# Antibody contacts with Small protein A

The site on Small protein A (TmRNA-binding) poses a mixed chemical problem. Nonpolar side chains lie among charged groups on strands, loops and a helix, so a binder has to cover greasy surface while compensating polar atoms for the water they lose.

Target sequence: MRYLFMIVVMLFITGCSSMTKENYDKLHVGMTYTEVRDIFGKANHCDSFIGMRDCMWGDETQYIKIKFVDDKVMLTSSKGLK

Starting antibody Fv: VH: QVQLVQSGAEVKKPGSSVKVSCKASGGIIIDLALSWVRQAPGQGLEWMGWILPEYSVTNYAQKFQGRVIITADESSNTAYMELNSLKSEDTAVYYCAKFFRDDDYSGDNYSDNAFDIWGQGTMVTVSS VL: DIVLTQTPLSLPVSLGDQASISCRSSQSLVDEDFYSGVHWYLQKPGQSPKLLIYKNSKRFSGVPDRFSGSGSGTDFTLKISRVEAEDLGVYFCSQTDDSTRVTFGAGTKLELK

Predicted starting complex, target first:
């Protein structure tokens, strides 16, 4: 009597983090929020004031921060990207 | 606290231009976001445009595009609204107003864009 | 541009009455990424407008608690629980579409019967 053991490999769909140095290096002055969203997805948080947005992706340990003026990237900064 | 003081009343002929001033005190104009809003006699409020002086960025209501010029002068701490090719229907009180920034809302994605400080208004009468 | 429709255009009251003013936007002020709200102003005769309520329901500093705002999406309301003589004037709602373009409602005149 022989027992056949089937190894069930559970494939987890892992999302690749979009918060990489390679993707951050795609940012440039003049990009719109929509163009940035195409790279990083929806911002976790934005403070909006007329004609301005200060948006953040990630958290206090790993983030991308972007200031938009007139819907154009003006300033970017990052922390903890690979 | 910021205060906005506007220039005096003006009487203009059709086809001419008017330039209304809005002097800030208790704050520096480069740090403000300012708008011009008008009100014809007995009527409601009509937004004309805003300026972000720090970035020299303006946005004008479609109705006034091509006729309105909004500027700010840091050295005099004064904003200006110029309306060209005046018509009788431009007879109105013209207000400058400051956008309010409420820093209490973090992470909710709401815009801060209410007007907290208004100038006293400037009557512009356009008649032949 | 977003159109704001205020109703009623004229609201006759007695002092001490409750009052309710409606503001309806032509499209939702909430989208996938960003939210905007309705702001409420009072203009008393011969005066500049004054901010009462911002972001739908937040009372501006110094505004009495008899003023309250509510609503979301397309329907917004300003309520006055007990009208006083100093509350008489024209009430305007406003919004800023996507932090770019400002529109106002036509106004509601709160006046004595």
């Amino acid at each position: 009597m022989r027992y056949l053991f089937m190894i069930v490999v559970m494939l987890f769909i892992t999302g690749c983090s979009s918060m990489t140095k390679e993707n951050y290096d795609k940012l440039h002055v003049g990009m719109t929020y929509t163009e940035v969203r195409d790279i990083f997805g929806k911002a976790n948080h934005c403070d909006s004031f007329i004609g301005m947005r200060d948006c953040m992706w990630g958290d206090e340990t790993q983030y991308i921060k972007i200031k938009f003026v007139d819907d154009k990237v003006m300033l970017t900064s990052s922390k903890g990207l690979k | 606290q910021v205060q906005l003081v506007q220039s005096g009343a003006e009487v203009k002929k059709p086809g001419s231009s008017v330039k209304v001033s809005c002097k800030a005190s208790g704050g520096i104009i480069i740090d403000l976001a300012l708008s011009w809003v008008r009100q014809a006699p007995g009527q409601g409020l009509e937004w004309m445009g805003w300026i972000l002086p720090e970035y020299s960025v303006t946005n004008y209501a479609q109705k006034f595009q091509g006729r309105v010029i909004i500027t700010a002068d840091e050295s005099s701490n004064t904003a200006y609204m110029e309306l060209n090719s005046l018509k009788s229907e431009d007879t109105a009180v013209y207000y400058c107003a400051k956008f309010f920034r409420d820093d209490d809302y973090s992470g909710d994605n709401y815009s801060d864009n209410a007007f907290d400080i208004w100038g006293q208004g400037t009557m512009v009468t356009v008649s032949s | 541009d977003i159109v704001l429709t205020q109703t009623p255009l004229s609201l006759p009251v007695s002092l001490g009455d409750q009052a309710s003013i409606s503001c309806r936007s032509s499209q939702s002020l909430v989208d996938e990424d960003f939210y905007s709200g309705v702001h409420w102003y009072l203009q008393k005769p011969g005066q500049s407008p004054k901010l009462l309520i911002y972001k739908n329901s937040k009372r501006f500093s110094g505004v009495p608690d008899r003023f309250s705002g509510s609503g979301s999406g397309t329907d917004f309301t300003l309520k006055i629980s007990r009208v006083e003589a100093e509350d008489l004037g024209v009430y305007f709602c406003s919004q800023t579409d996507d932090s770019t373009r400002v529109t106002f409602g036509a106004g509601t005149k709160l006046e004595l019967k």

All structures and binding effects here are computed, and none is measured experimentally. The prefixes H: and L: mark the antibody's heavy and light chains, and unprefixed residues belong to the target. Numbering is sequential along each chain.

## The light-chain loops and their neighbours

Trial 1 changes H:arginine 101 to serine, H:serine 111 to phenylalanine and L:serine 99 to glutamate. The originals respectively rest on Phe49, graze Ser48 and share a backbone hydrogen bond with Gly51. The modelled interface deteriorates sharply from that of the parent sequence, the best design so far. No reliable pose emerges to show why.

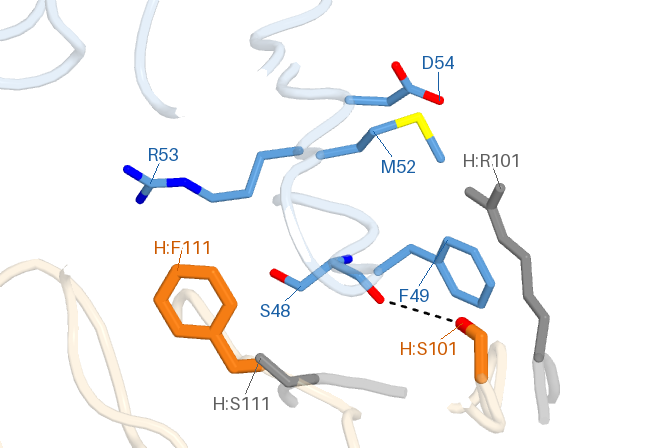
H:serine 111 to phenylalanine and H:arginine 101 to serine near Ser48 and Phe49, with old side chains gray, new ones orange and target residues blue. In every panel, a dashed line is a polar contact in that particular model; the text follows the consensus of the predictions, so the two can differ.

Trial 2 mutates H:aspartate 112 to glutamate, beside Ser48, and L:serine 99 to aspartate, at the Gly51 bond. The modelled interaction gets weaker. Neither new residue holds a contact and CDR-L1 lets go of Tyr33, losses that apparently outweigh new packing on Met74 and Ile50.

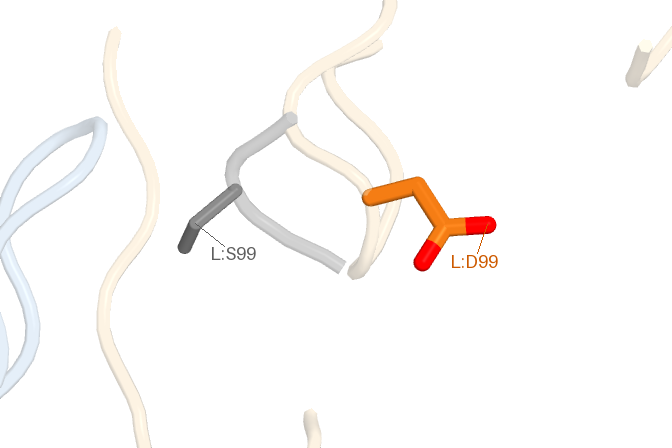
L:serine 99 to aspartate, with the old binder overlaid on the new pose.

Trial 3 changes H:valine 57 to isoleucine, over Val69 and Asp70, and L:aspartate 33 to lysine. The aspartate hydrogen-bonds to Tyr33, touches Lys42 and forms a salt bridge with Arg37. The design is predicted to bind more weakly. The isoleucine keeps only Val69, while the lysine and neighbouring L:Phe34 disengage, plausibly through repulsion between positive charges.

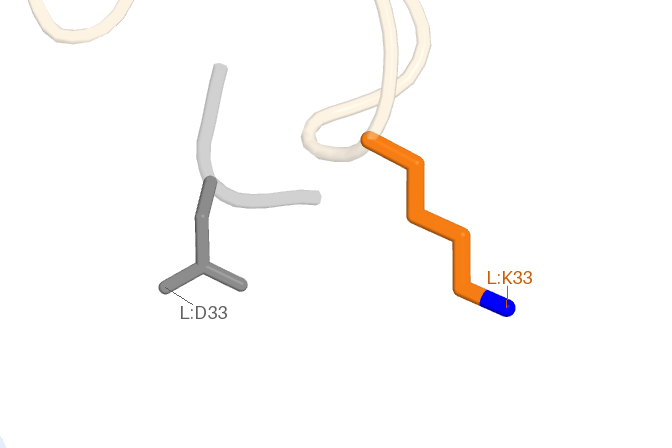
L:aspartate 33 to lysine, with the old binder overlaid on the new pose.

Trial 4 combines H:serine 106 to tyrosine, at a position without contacts, with L:aspartate 33 to tyrosine and L:aspartate 98 to serine. The aspartates pair with Arg37 and Arg53 respectively. The modelled interface deteriorates. H:Tyr106 reaches Asp47 and L:Tyr33 meets Tyr33 and Arg53, but this packing seems a poor exchange for the salt bridges.

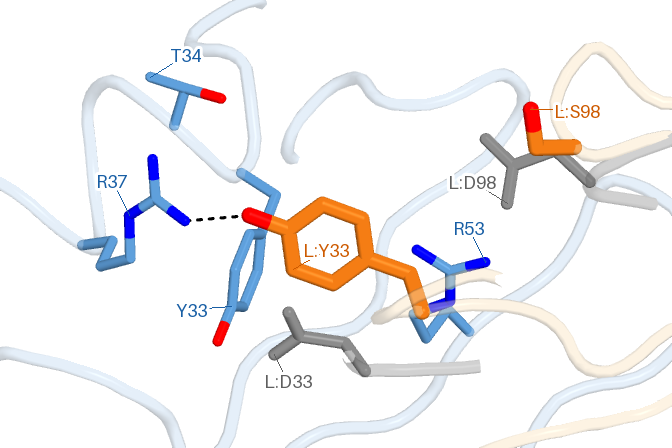
L:aspartate 33 to tyrosine and L:aspartate 98 to serine near Tyr33, Arg37 and Arg53, with the old binder overlaid.

## Around Phe49, Met52 and Arg53

Trial 5 changes H:alanine 33 to phenylalanine, H:leucine 52 to threonine and H:tyrosine 55 to valine. Together the originals cover Phe49, Gly51, Met52 and Val69. The modelled interaction gets much weaker, leaving no dependable pose. Crowding at Phe49 and reduced nonpolar cover are both possible causes.

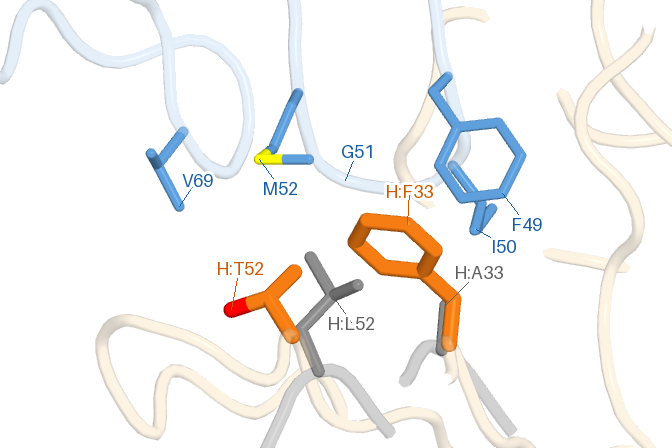
H:alanine 33 to phenylalanine and H:leucine 52 to threonine near Phe49 and Met52.

Trial 6 takes H:arginine 101 to leucine, against Phe49, L:phenylalanine 34 to isoleucine, against Tyr33, Cys46 and Arg53, and L:aspartate 98 to tyrosine, at the Arg53 salt bridge. Predicted binding is far weaker. The pose is too uncertain to reveal which replacement matters.

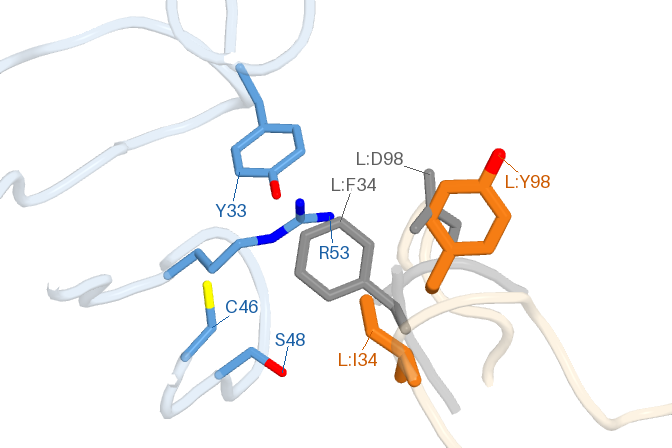
L:phenylalanine 34 to isoleucine and L:aspartate 98 to tyrosine near Tyr33, Cys46 and Arg53.

Trial 7 changes H:leucine 52 to threonine, over Gly51 and Met52, H:arginine 101 to valine, over Phe49, and L:aspartate 98 to tyrosine, opposite Arg53. The modelled interface deteriorates greatly, with no trustworthy pose. Every replacement of H:Arg101 shares this result, suggesting that its long side chain helps cover Phe49, although none is tested alone.

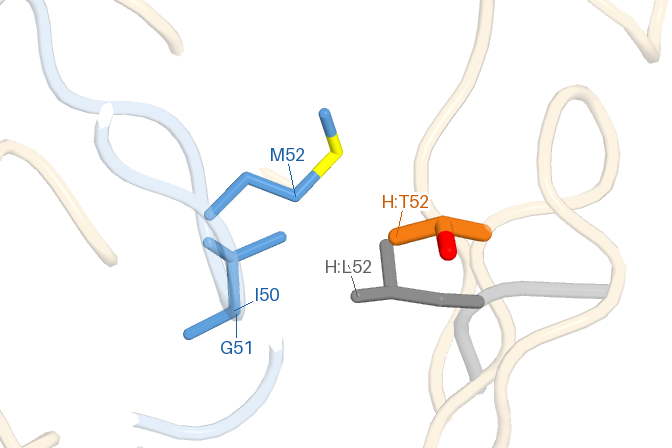
H:leucine 52 to threonine beside Ile50, Gly51 and Met52.

Trial 8 mutates H:asparagine 109 to aspartate, H:aspartate 112 to serine and L:phenylalanine 34 to tyrosine. The first bonds to the Cys46 backbone, the second grazes Ser48, and the third lies against Tyr33, Cys46 and Arg53. The modelled interaction is essentially unchanged, and the parent sequence stays. Those contacts fade, perhaps offset by an H:Arg101 salt bridge to Asp47 and new packing on Met74 and Ser48.

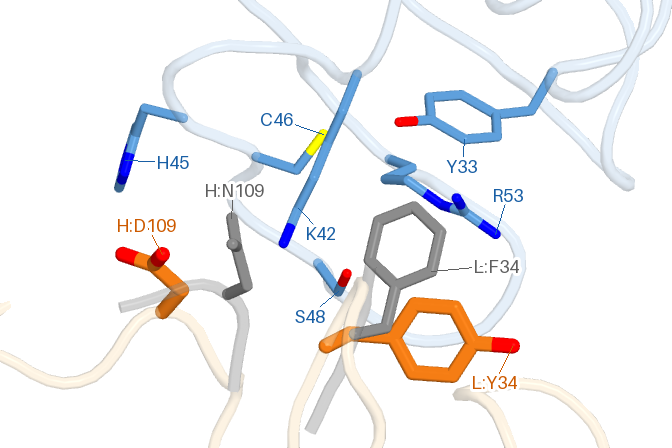
H:asparagine 109 to aspartate and L:phenylalanine 34 to tyrosine near Cys46 and Arg53.

Trial 9 changes H:tyrosine 55 to threonine, over Met52 and Val69, plus H:tyrosine 110 to phenylalanine and H:aspartate 112 to serine, which both skim Ser48. The variant is predicted to bind more weakly. None of the replacements keeps a steady contact, and threonine is probably too short to reach the ring's nonpolar partners.

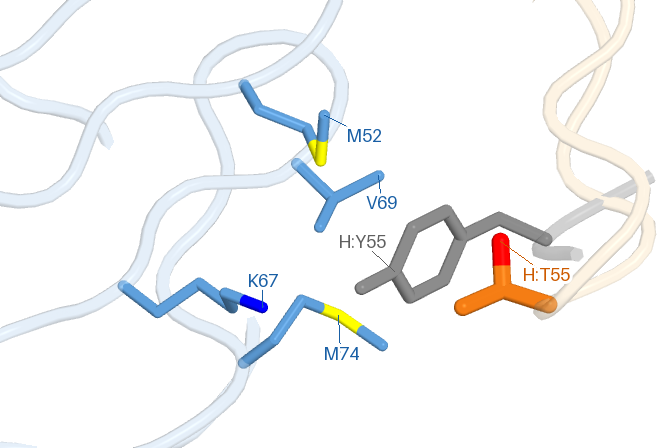
H:tyrosine 55 to threonine near Met52, Val69 and Met74.

## The Ser48 to Gly51 segment and its surroundings

Trial 10 pairs H:phenylalanine 115 to leucine, which has no steady contact, with L:threonine 100 to aspartate, which brushes Ile50. The modelled interface improves, and both mutations enter the parent sequence. L:Asp100 settles against Ile50, H:Leu115 stays off the target, and H:Asn109 loses its Cys46 bond. A closer fit at Ile50 may help, as may an indirect effect of the leucine.

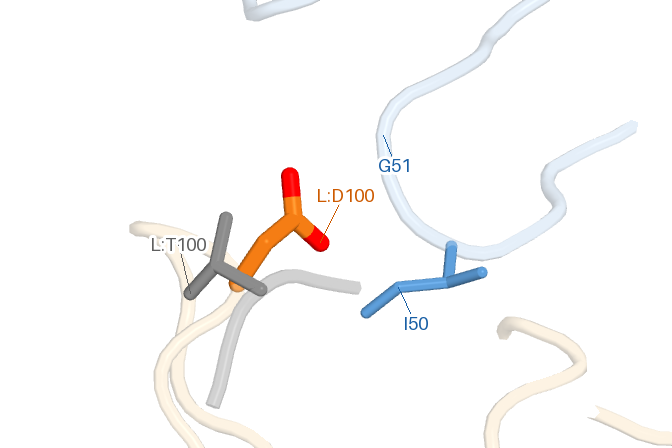
L:threonine 100 to aspartate beside Ile50 and Gly51.

Trial 11 changes H:tyrosine 55 to arginine, over Met52 and Val69, and H:aspartate 112 to tyrosine. That aspartate now touches Phe49 and makes backbone hydrogen bonds with Ser48 and Ile50. The modelled interaction gets far weaker and has no reliable geometry. Charge on a nonpolar patch or disrupted backbone pairing could be responsible.

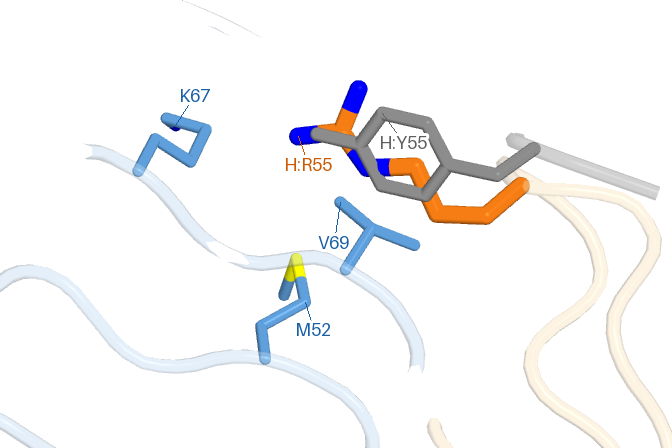
H:tyrosine 55 to arginine near Met52, Lys67 and Val69.

Trial 12 takes H:phenylalanine 99 to histidine, against Phe49 and Ile50, H:serine 111 to isoleucine, just within reach of Ser48 through Ile50, and L:aspartate 97 to serine, which lacks a partner. The design is predicted to bind more tightly and becomes the parent sequence. Histidine retains the ring's contacts, H:Ile111 fits against Ser48, Phe49 and Arg53, and L:Asp100 bonds to the Gly51 backbone. Isoleucine's larger nonpolar surface probably contributes.

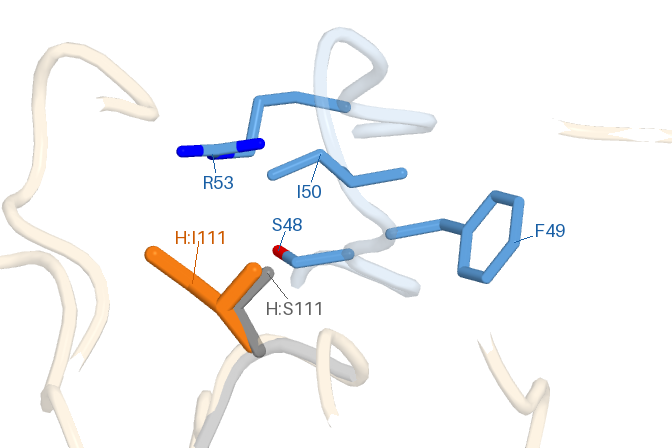
H:serine 111 to isoleucine beside Ser48, Phe49 and Arg53.

## The Lys42 and Tyr33 flank

Trial 13 changes H:aspartate 103 to tyrosine and H:aspartate 108 to glycine, both off the target, and L:glutamate 32 to aspartate, whose backbone bonds to Lys42. The modelled interface deteriorates. The bond survives and the other positions remain unengaged, so the contacts offer no explanation.

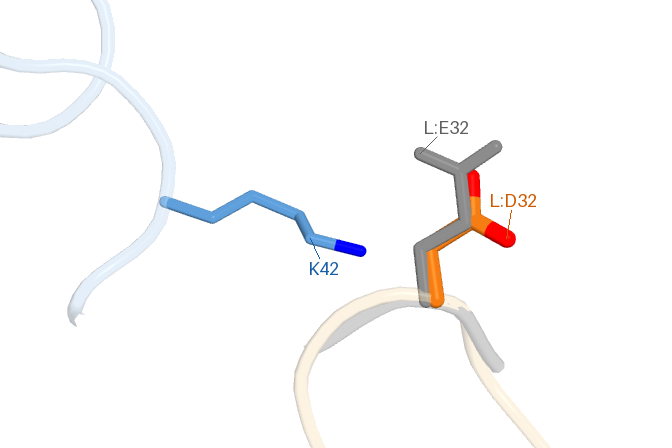
L:glutamate 32 to aspartate beside Lys42.

Trial 14 repeats L:glutamate 32 to aspartate at Lys42, adding L:threonine 96 to alanine, which grazes Ile50, and L:aspartate 98 to tyrosine, whose backbone now bonds to Arg53. The modelled interaction gets stronger, and all three mutations carry forward. Those contacts persist, and H:Tyr55 gains Met74, though the source of the improvement is unclear. Unlike in trials 6 and 7, the tyrosine displaces no salt bridge, which may make it easier to accommodate.

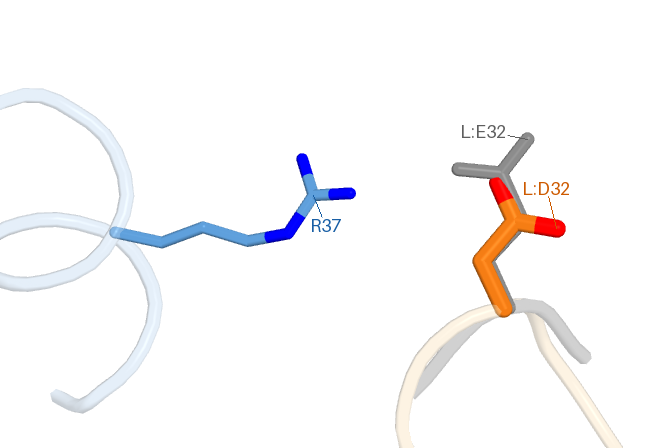
L:glutamate 32 to aspartate, shown with Arg37.

Trial 15 mutates H:tyrosine 55 to arginine, over Met52, Val69 and Met74, H:asparagine 109 to aspartate, lightly touching Lys42, His45 and Cys46, and L:phenylalanine 34 to methionine, against Tyr33, Cys46, Arg53 and Cys55. Predicted binding is much weaker, with no dependable pose. Losing aromatic packing on both flanks is a plausible cause.

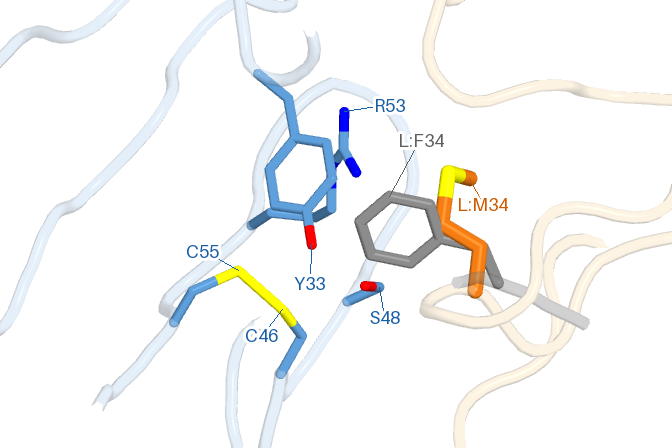
L:phenylalanine 34 to methionine among Tyr33, Cys46, Arg53 and Cys55.

## CDR-H3 along the strand

Trial 16 changes H:tyrosine 110 to arginine, skimming Ser48, H:aspartate 112 to asparagine, paired with Ser48 and Ile50, and L:phenylalanine 34 to tyrosine, at the Tyr33 patch. The modelled interface deteriorates severely. The arginine still skims Ser48, but the backbone pairing disappears, L:Tyr34 only brushes Arg53, and H:Ile111 loses Phe49 and Arg53. The same tyrosine is tolerated in trial 8, so the lost pairing may matter more.

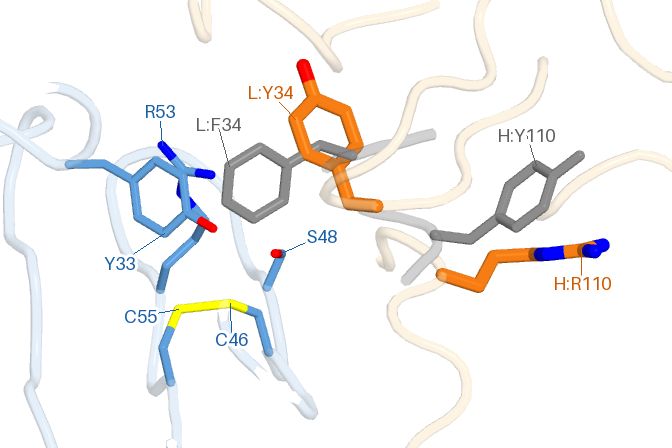
L:phenylalanine 34 to tyrosine and H:tyrosine 110 to arginine near Tyr33, Ser48 and Arg53.

Trial 17 returns H:isoleucine 111 to serine, against Ser48, Phe49 and Arg53, and changes H:aspartate 112 to threonine, at the backbone pairing. The modelled interaction gets weaker. Serine merely grazes Ser48, threonine keeps only the Ser48 bond, and L:Asp100 loses a salt bridge with Arg53. Packing and polar contacts here appear to support each other.

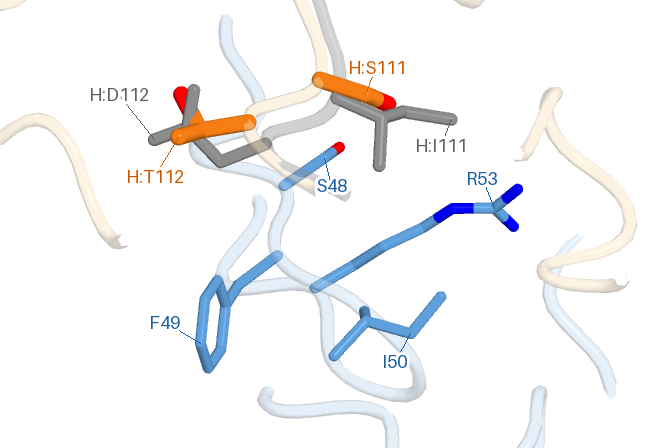
H:aspartate 112 to threonine and H:isoleucine 111 to serine beside Ser48, Phe49 and Ile50.

Trial 18 changes H:isoleucine 111 to leucine, against Ser48, Phe49 and Arg53, and L:valine 102 to leucine, which brushes Ile50. The variant is predicted to bind more weakly. Despite new contacts elsewhere, H:Leu111 holds only Arg53, while L:Leu102 still just reaches Ile50. Isoleucine's branch near the backbone may fit the strand better.

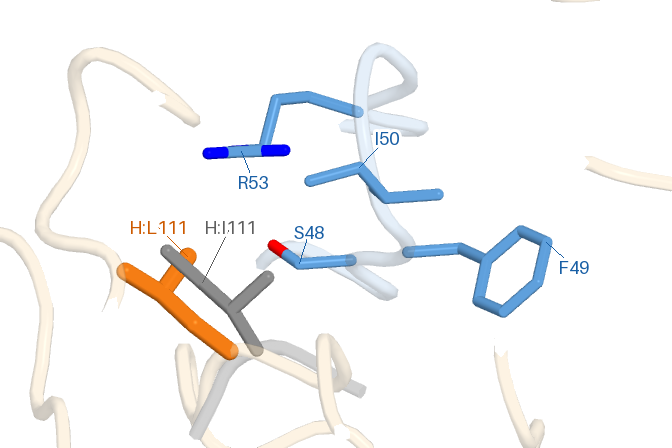
H:isoleucine 111 to leucine beside Ser48, Phe49 and Arg53.

## The whole interface

The best design comes from trial 14 and also carries the mutations of trials 10 and 12. It has a confidently modelled interface and is predicted to bind far more tightly than the starting antibody.

Final sequence: VH: QVQLVQSGAEVKKPGSSVKVSCKASGGIIIDLALSWVRQAPGQGLEWMGWILPEYSVTNYAQKFQGRVIITADESSNTAYMELNSLKSEDTAVYYCAKHFRDDDYSGDNYIDNALDIWGQGTMVTVSS VL: DIVLTQTPLSLPVSLGDQASISCRSSQSLVDDDFYSGVHWYLQKPGQSPKLLIYKNSKRFSGVPDRFSGSGSGTDFTLKISRVEAEDLGVYFCSQASYSDRVTFGAGTKLELK

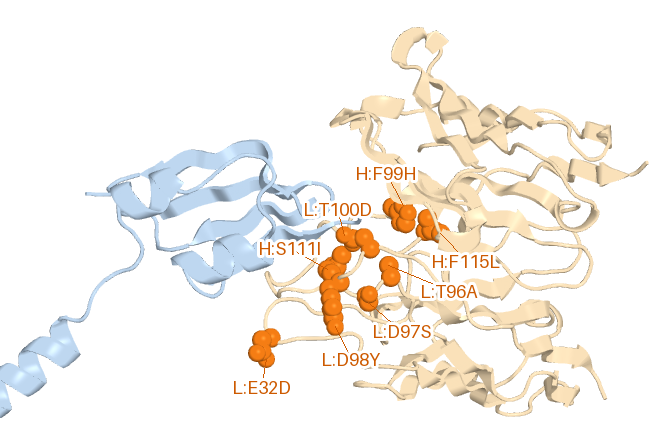
The final complex, with the target pale blue, the binder pale orange and mutated side chains as orange spheres.

The predictions favor close packing around Phe49 and Ile50, supplied by small H:Ala33, the rings of H:Trp50 and H:His99, long H:Arg101 and branched H:Ile111, with H:Asp112 pairing backbone to backbone alongside. On the flanks they favor aromatic side chains, H:Tyr55 over Met52, Val69 and Met74 and L:Phe34 against Tyr33 and Cys46. They also favor acidic partners for the target's arginines, L:Asp33 for Arg37 and L:Asp100 for Arg53.

Because the mutations come in groups, advice on any one position is an inference. The predictions generally disfavor positive charge at H:55 or L:33, shorter side chains at H:55 or H:101, and replacements that loosen H:Ile111 and H:Asp112 from the target's strand.